# Side chains at the interface of a minibinder and a PqqD family protein

The target was a PqqD family protein from Cyanophyceae.

Target sequence: MLNSSHIKPQILPDHAVALVPHILMQDVADETALLNLQTEKYFSQNAIATEMLSVLTESDSIAAAYDLLLERYEVTPERLKQDLLSFIEQLLKAELIELQMRT

Starting binder sequence: DVFFREGDPRGNVRILRLVVESIIRDLEAKPELSEREKEILADLKEALRILRELEKNGEVISEENRKFFESIFRAFANR

Predicted complex (target, then binder):
């Protein structure tokens, strides 16, 4: 039986996005502070990133978040896909989100 | 395309001061506070005093102060 701990799954459209436990989010002027109380690291994000994160965590899937953001912004499908995937990758590397399979 | 930034030691003082100010504002806007929330608010005001002093002096957060701030944030998150 293979140990799956060394396999890094890709970001899939059917994944859901959730904040990891122990994140404190607080609005600070035009930005949002994210404090990971478990890793003791602190981040800030601009208003666009704040909305993208909100839509990601509130949507049933990354695909649903993409469709909603595409409706809200005048952006090409290709540019939004690039920006959204880059954002998700950054959030994963920062240990701020986790990906979930929807049941 | 930089969506967010990790705080550095000196930038952490500013970030934490702004977070503490925001939480105090939210708590003080409530018509009533629980006894737990009153305790958290008092601790936040002491944290704000410390953070303002550190920021004024260009100092970084000591290990002792870091632990103090983190305990407050955990209490707030679990209120």
């Amino acid at each position: 039986m293979l140990n799956s701990s060394h396999i890094k799954p890709q970001i899939l459209p059917d994944h859901a996005v959730a904040l990891v436990p122990h994140i404190l989010m607080q609005d600070v002027a035009d930005e949002t502070a994210l404090l990971n109380l478990q890793t003791e690291k602190y981040f800030s994000q601009n208003a666009i990133a704040t909305e993208m994160l909100s839509v990601l965590t509130e949507s049933d899937s990354i695909a649903a978040a993409y469709d909603l953001l595409l409706e809200r912004y005048e952006v090409t499908p290709e540019r939004l896909k690039q920006d959204l995937l880059s954002f998700i990758e950054q959030l994963l590397k920062a240990e701020l989100i986790e990906l979930q399979m929807r049941t | 395309d930089v969506f967010f930034r990790e705080g550095d030691p000196r930038g952490n003082v500013r970030i934490l001061r702004l977070v503490v100010e925001s939480i105090i504002r939210d708590l003080e806007a409530k018509p009533e506070l629980s006894e737990r929330e009153k305790e958290i608010l008092a601790d936040l005001k002491e944290a704000l005093r410390i953070l303002r002093e550190l920021e004024k002096n260009g100092e970084v957060i000591s290990e002792e102060n870091r632990k103090f701030f983190e305990s407050i944030f955990r209490a707030f998150a679990n209120r």

All structures and binding outcomes described here were computed, not measured.

## The strand pairing and the first helix

The first mutant combined G7I and L18E, and predicted affinity increased greatly. Binder Gly7, just past the first strand, had formed a backbone hydrogen bond with target Tyr42. Isoleucine kept that bond and added side-chain packing against target Tyr42, Phe43 and Ser44. In the binder's first helix, Glu18 lay against target Val28, as leucine had. Covering the aromatic stretch of the target strand was the likelier source of the gain, although the edits were not tested separately. Both were carried forward.

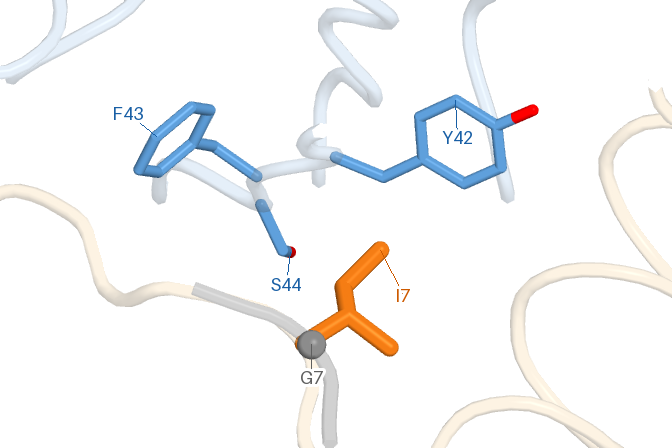
G7I beside target Tyr42, Phe43 and Ser44, with the old residue in gray, the new one in orange and the target residues in blue. Each close-up shows one of several predicted models, with close polar atoms joined by dashes; a bond that most other predictions lack is treated as absent in the text.

With E6I and V19Y, the modelled interface deteriorated severely relative to the best design so far. Binder Glu6, in the strand, had rested on target Phe43, and Val19, in the first helix, on target Gln26 and Val28. The mutant could not be placed reliably on the target, so its contacts were unknown. Tyrosine may have been too large to fit beneath the helix, but the strand edit could also have been responsible. Neither edit was kept.

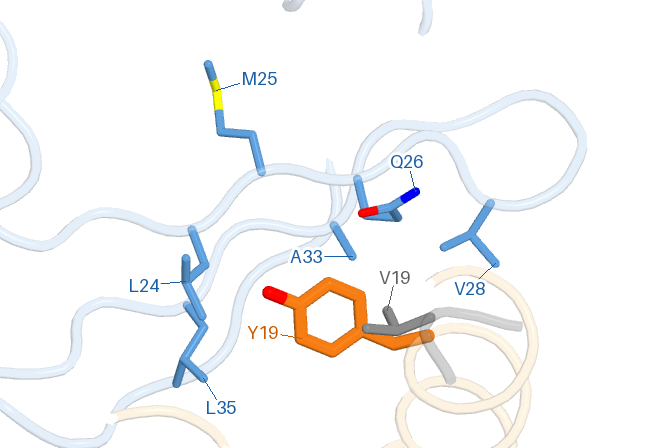
V19Y with target Leu24, Met25, Gln26, Val28, Ala33 and Leu35.

## The N-terminal segment and the helices

Predicted affinity decreased with F3L and E70D. In the binder's N-terminal loop, Phe3 had touched target Ala49, Met52, Asp83 and Phe87, whereas leucine reached only Ala49 and Phe87. In the third helix, Asp70 preserved the hydrogen bond from Glu70 to target Tyr42. It stopped packing against target Glu40, however, while staying near that residue's negative charge. Either loss of packing could have mattered, and the pair was dropped.

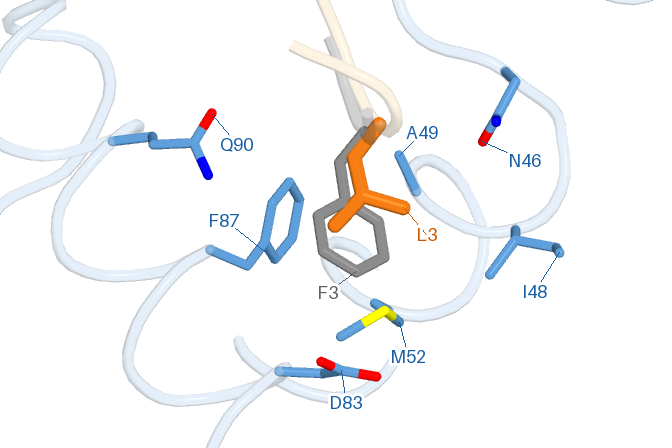
F3L with target Asn46, Ile48, Ala49, Met52, Asp83, Phe87 and Gln90.

The next mutant carried F3A and I15F, and the modelled interface improved greatly. Binder Ile15, in the first helix, had only grazed target Val28, but phenylalanine packed against target Ala33 and Tyr42. Binder Ala3 gave up the contacts of the old ring and settled against target Asn46, keeping one backbone hydrogen bond and adding another. Binder Asp1 also bonded to Asn46, while Val2 took over the packing on target Ala49 and Met52. Both the new aromatic contact and the rearranged loop plausibly helped, and both edits entered the best design so far.

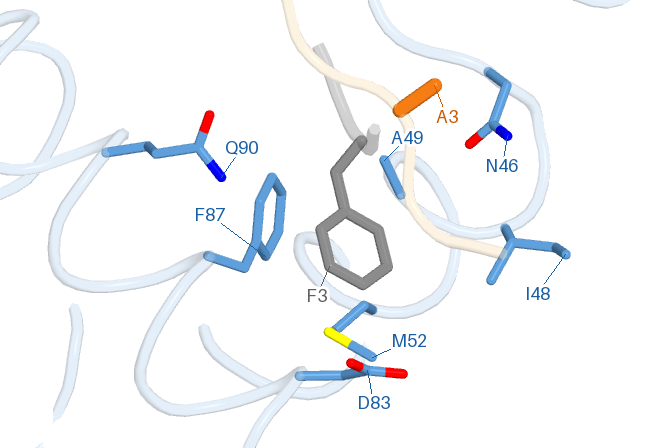
F3A with target Asn46, Ile48, Ala49, Met52, Asp83, Phe87 and Gln90.

R5S with V19K produced a large decrease in predicted affinity. Binder Ser5 retained the strand's backbone bond to target Ser44. Binder Val19 had by now been only lightly engaged, and its lysine replacement made a backbone hydrogen bond with target Gln26. The whole binder shifted: Phe15 met target Leu24, Met25 and Gln26, Pro9 and Leu16 left target Tyr42, and Ser22 lost its bond to Gln26. A long, charged residue may have fitted poorly under the helix, though the loss of arginine could have contributed. The mutant was set aside.

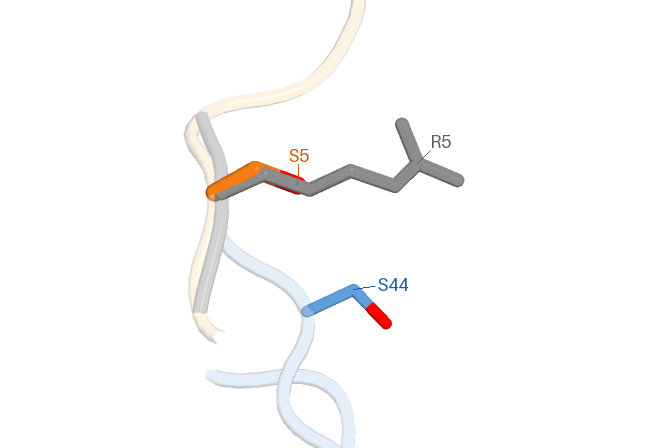
R5S beside target Ser44.

## The third helix

When E70F was paired with F73L, the modelled interface deteriorated. Binder Phe70 lay against target Leu37, Glu40 and Tyr42, removing a like-charge pairing but also glutamate's hydrogen bond to Tyr42. Binder Phe73 had spanned target Leu24, Leu35 and Tyr42, and the smaller leucine reached only Leu24. The missing bond and the thinner cover of this hydrophobic patch were both possible causes. Neither edit was retained.

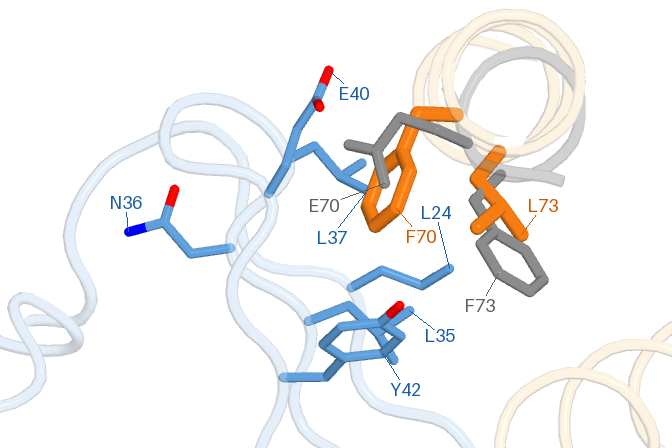
E70F and F73L with target Leu24, Leu35, Asn36, Leu37, Glu40 and Tyr42.

Combining R5E with E70F decreased predicted affinity. Binder Glu5 kept the backbone bond to target Ser44 despite the reversed charge. Phe70 packed against target Leu35, Leu37, Glu40 and Tyr42, but Tyr42 lost both its hydrogen bond from position 70 and its contact with binder Phe73. The two E70F mutants shared these losses, which suggested a common cost without isolating it. The best design so far stayed unchanged.

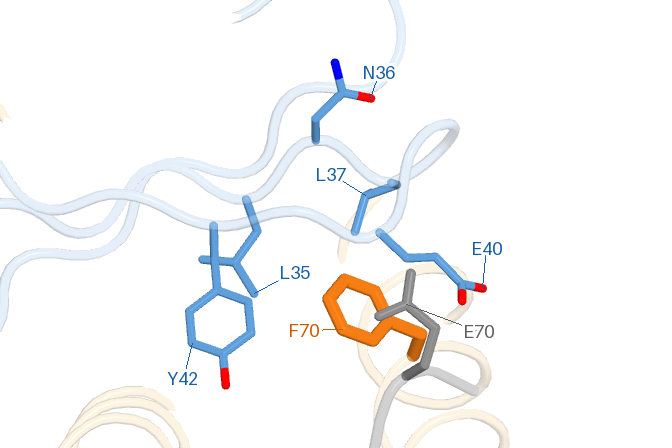
E70F with target Leu35, Asn36, Leu37, Glu40 and Tyr42.

## The first helix and the N-terminal loop

The modelled interface deteriorated with F15I and I23T. Back as isoleucine, binder residue 15 no longer packed on target Tyr42 and only brushed Val28 and Ala33. Further along the helix, Thr23 replaced packing on target Gln26 with a hydrogen bond, while binder Ser22 lost its own bond to that residue. Binder Phe73 also left Tyr42. The result was consistent with a need for the ring at position 15, though the exchange around Gln26 may have counted too. Both edits were discarded.

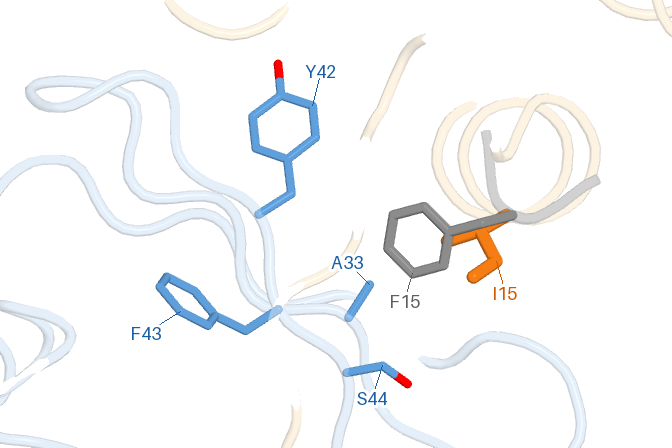
F15I with target Ala33, Tyr42, Phe43 and Ser44.

In the mutant bearing A3P and F15V, predicted affinity decreased sharply. Proline has no backbone amide hydrogen and restricts the shape of a loop, which may explain why binder positions 3 and 1 both lost their hydrogen bonds to target Asn46. Binder Val15 scarcely reached target Ala33, and target Tyr42 lost its packing with binder residues 9, 15 and 73. Two parts of the interface thus appeared to loosen together, and the edits were not kept.

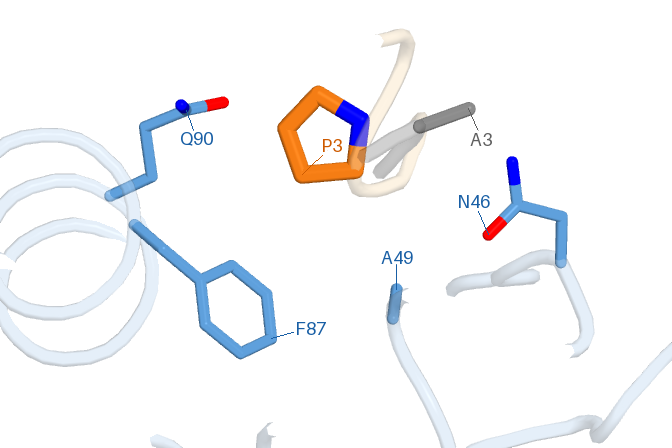
A3P with target Asn46, Ala49, Phe87 and Gln90.

D1S and L16V together increased predicted affinity. Binder Ser1 made the same backbone hydrogen bond to target Asn46 as aspartate had. In the first helix, Leu16 had touched target Tyr42, whereas valine had no consistent partner on the target. These contacts did not explain the gain. Removing a negative charge may have helped, since Asp1 had approached target Asp83 in some models. Both edits were carried forward.

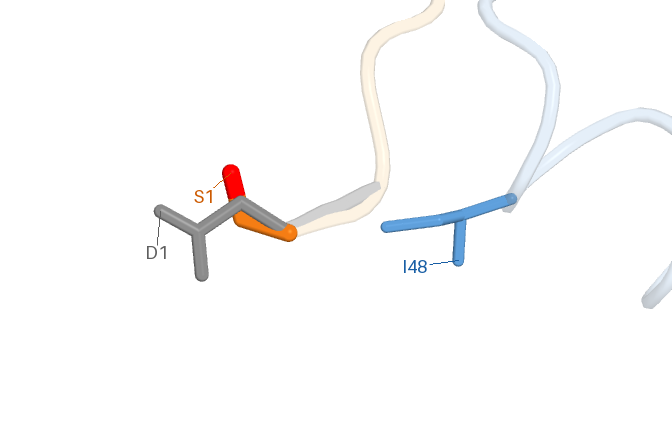
D1S near target Ile48.

After V19L and I23S, the modelled interface was about as good as that of the best design so far. Binder Val19 had rested on target Leu35, and leucine instead reached Gln26, Val28 and Tyr42. Binder Ser23 gave up most of isoleucine's contact with target Gln26. The gain and loss may have cancelled, or both may have been unimportant. The edits were not adopted.

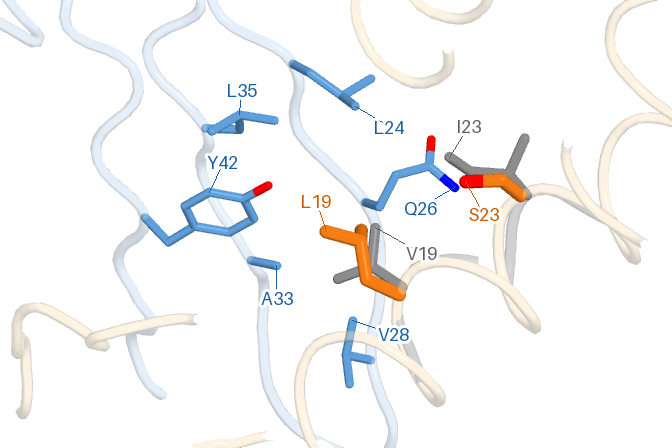
V19L and I23S with target Leu24, Gln26, Val28, Ala33, Leu35 and Tyr42.

## The N-terminal segment and the third helix

A3R with F4L left predicted affinity essentially unchanged. Binder Arg3 preserved alanine's contacts with target Asn46 and added a salt bridge to target Glu31. In the binder's strand, Phe4 had sat among target Phe43, Phe87, Gln90, Leu91, Ala94 and Leu96. Leucine occupied the same largely hydrophobic pocket but missed Phe87 and Ala94. The salt bridge might have offset the reduced packing. Neither edit was kept.

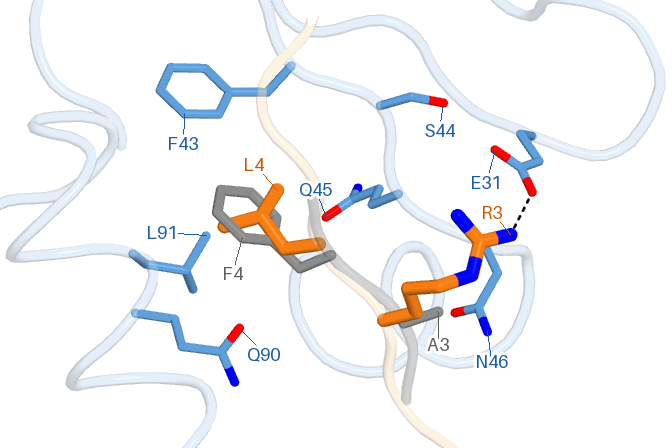
F4L and A3R with target Glu31, Phe43, Ser44, Gln45, Asn46, Gln90 and Leu91.

The modelled interface held steady with E70W and F76R, both in the third helix. Binder Trp70 lost the hydrogen bond to target Tyr42 but spread over Leu35, Leu37, Glu40, Lys41 and Tyr42. Binder Arg76 leaned on target Leu24 as phenylalanine had, presumably through the nonpolar part of its side chain. The Glu70 hydrogen bond therefore seemed replaceable, perhaps when enough packing made up for it. The best design so far retained Glu70 and Phe76.

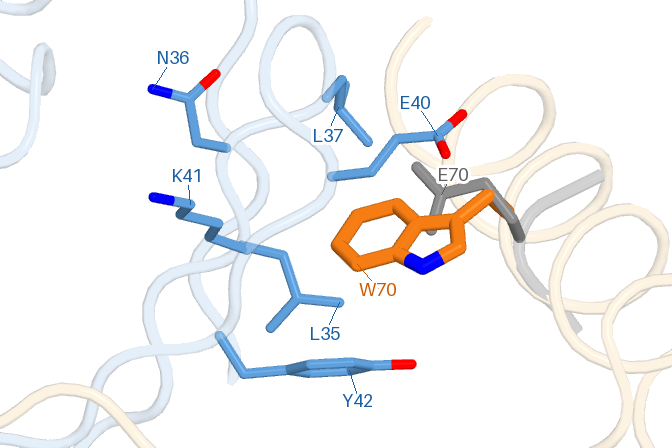
E70W with target Leu35, Asn36, Leu37, Glu40, Lys41 and Tyr42.

A mutant with A3R and F73Y showed no clear change in predicted affinity. Binder Arg3 again paired with target Glu31 while holding on to Asn46. Binder Tyr73 kept phenylalanine's contacts with target Leu24, Leu35 and Tyr42 and added Leu37. Either ring appeared to suit this patch, and the salt bridge may have earned little because water competes for surface charges. These edits were left behind.

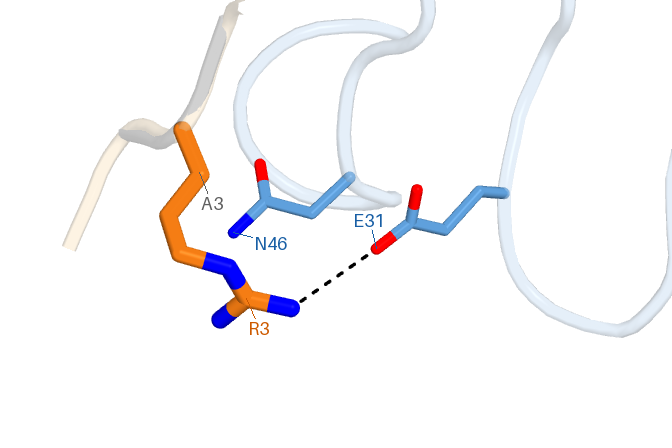
A3R with target Glu31 and Asn46.

Predicted affinity stayed level with S1H and A3T. Binder His1 made the backbone hydrogen bond to target Asn46 that serine had made. Binder Thr3 kept alanine's contacts and added a side-chain hydrogen bond to the same asparagine. The loop seemed to hold Asn46 mainly through its backbone, with little to gain from another polar group. The mutant was not taken further.

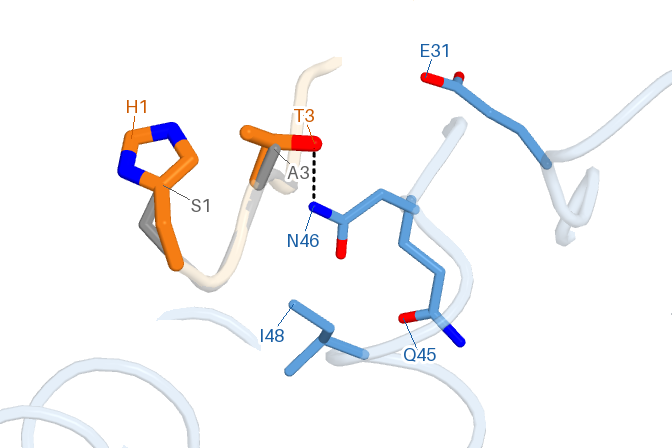
A3T and S1H with target Glu31, Gln45, Asn46 and Ile48.

With A3N and I7V, the modelled interface neither improved nor deteriorated appreciably. Binder Asn3 reproduced alanine's contacts with target Asn46. Binder Val7 kept the backbone bond to target Tyr42 but lost isoleucine's packing on Tyr42, Phe43 and Ser44. This cautioned against crediting the first mutant's gain to that packing alone. Valine and isoleucine both favor an extended backbone more than glycine does, which may have been part of the benefit. Ala3 and Ile7 remained in place.

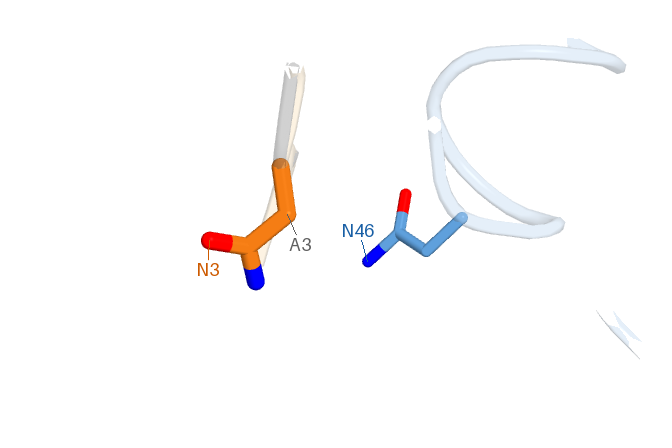
A3N beside target Asn46.

For A3L combined with E70D, predicted affinity decreased. Binder Leu3 packed against target Ile48 and Ala49, keeping only the backbone-to-backbone bond with Asn46. Binder Val2 left target Ala49 and Met52 and replaced Ser1 as a hydrogen-bond partner of Asn46. Binder Asp70 still bonded to target Tyr42 but lost its packing on the like-charged Glu40. Because Leu3 and Asp70 only ever appeared together, the cost could not be assigned to either. Both were rejected.

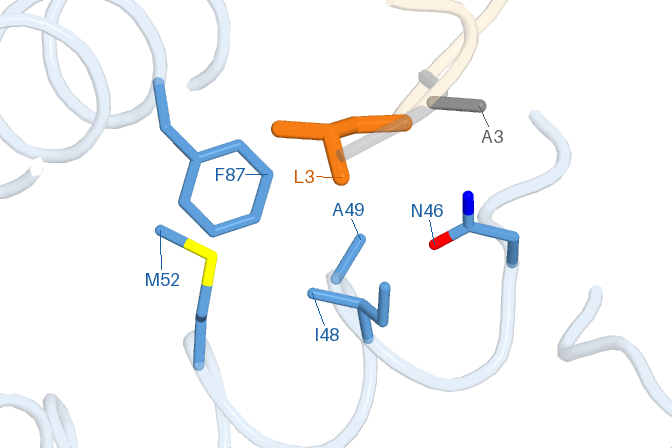
A3L with target Asn46, Ile48, Ala49, Met52 and Phe87.

## The whole interface

The best design overall carried D1S, F3A, G7I, I15F, L16V and L18E, and its predicted affinity was far higher than that of the starting binder.

Final binder sequence: SVAFREIDPRGNVRFVREVVESIIRDLEAKPELSEREKEILADLKEALRILRELEKNGEVISEENRKFFESIFRAFANR

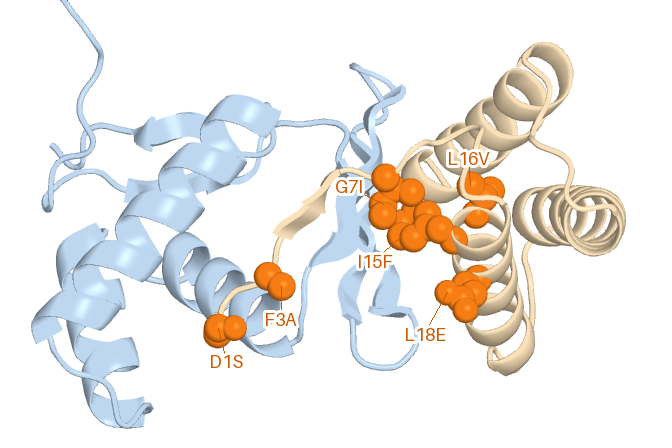
The final complex, with the target in pale blue, the binder in pale orange and the side chains that differ from the start as orange spheres.

The predictions favored a binder whose backbone at positions 3, 5 and 7 paired with target Asn46, Ser44 and Tyr42. Hydrophobic side chains flanked these bonds: binder Val2 on target Ala49, Met52 and Phe87, phenylalanine or possibly leucine at position 4 in the pocket beside target Phe43, and isoleucine or valine at position 7. Serine or histidine served at position 1, and position 3 accepted alanine, threonine, asparagine or arginine.

On the binder's helices, the favored designs placed aromatic rings at positions 15 and 73 around target Tyr42 and a modest aliphatic residue at position 19. Polar contacts completed the site. Binder Ser22 and Asp26 bonded to target Gln26, and binder Arg66 and Arg74 paired with target Glu40, although these positions were never varied. Position 70 accommodated a hydrogen-bonding glutamate or a broadly packing tryptophan.

Since every mutant carried two edits, the choices to avoid remained inferences. The predictions disfavored binders with proline or leucine at position 3, serine or glutamate at 5, isoleucine at 6, smaller aliphatic residues in place of the rings at 15 and 73, tyrosine or lysine at 19, and aspartate or phenylalanine at 70.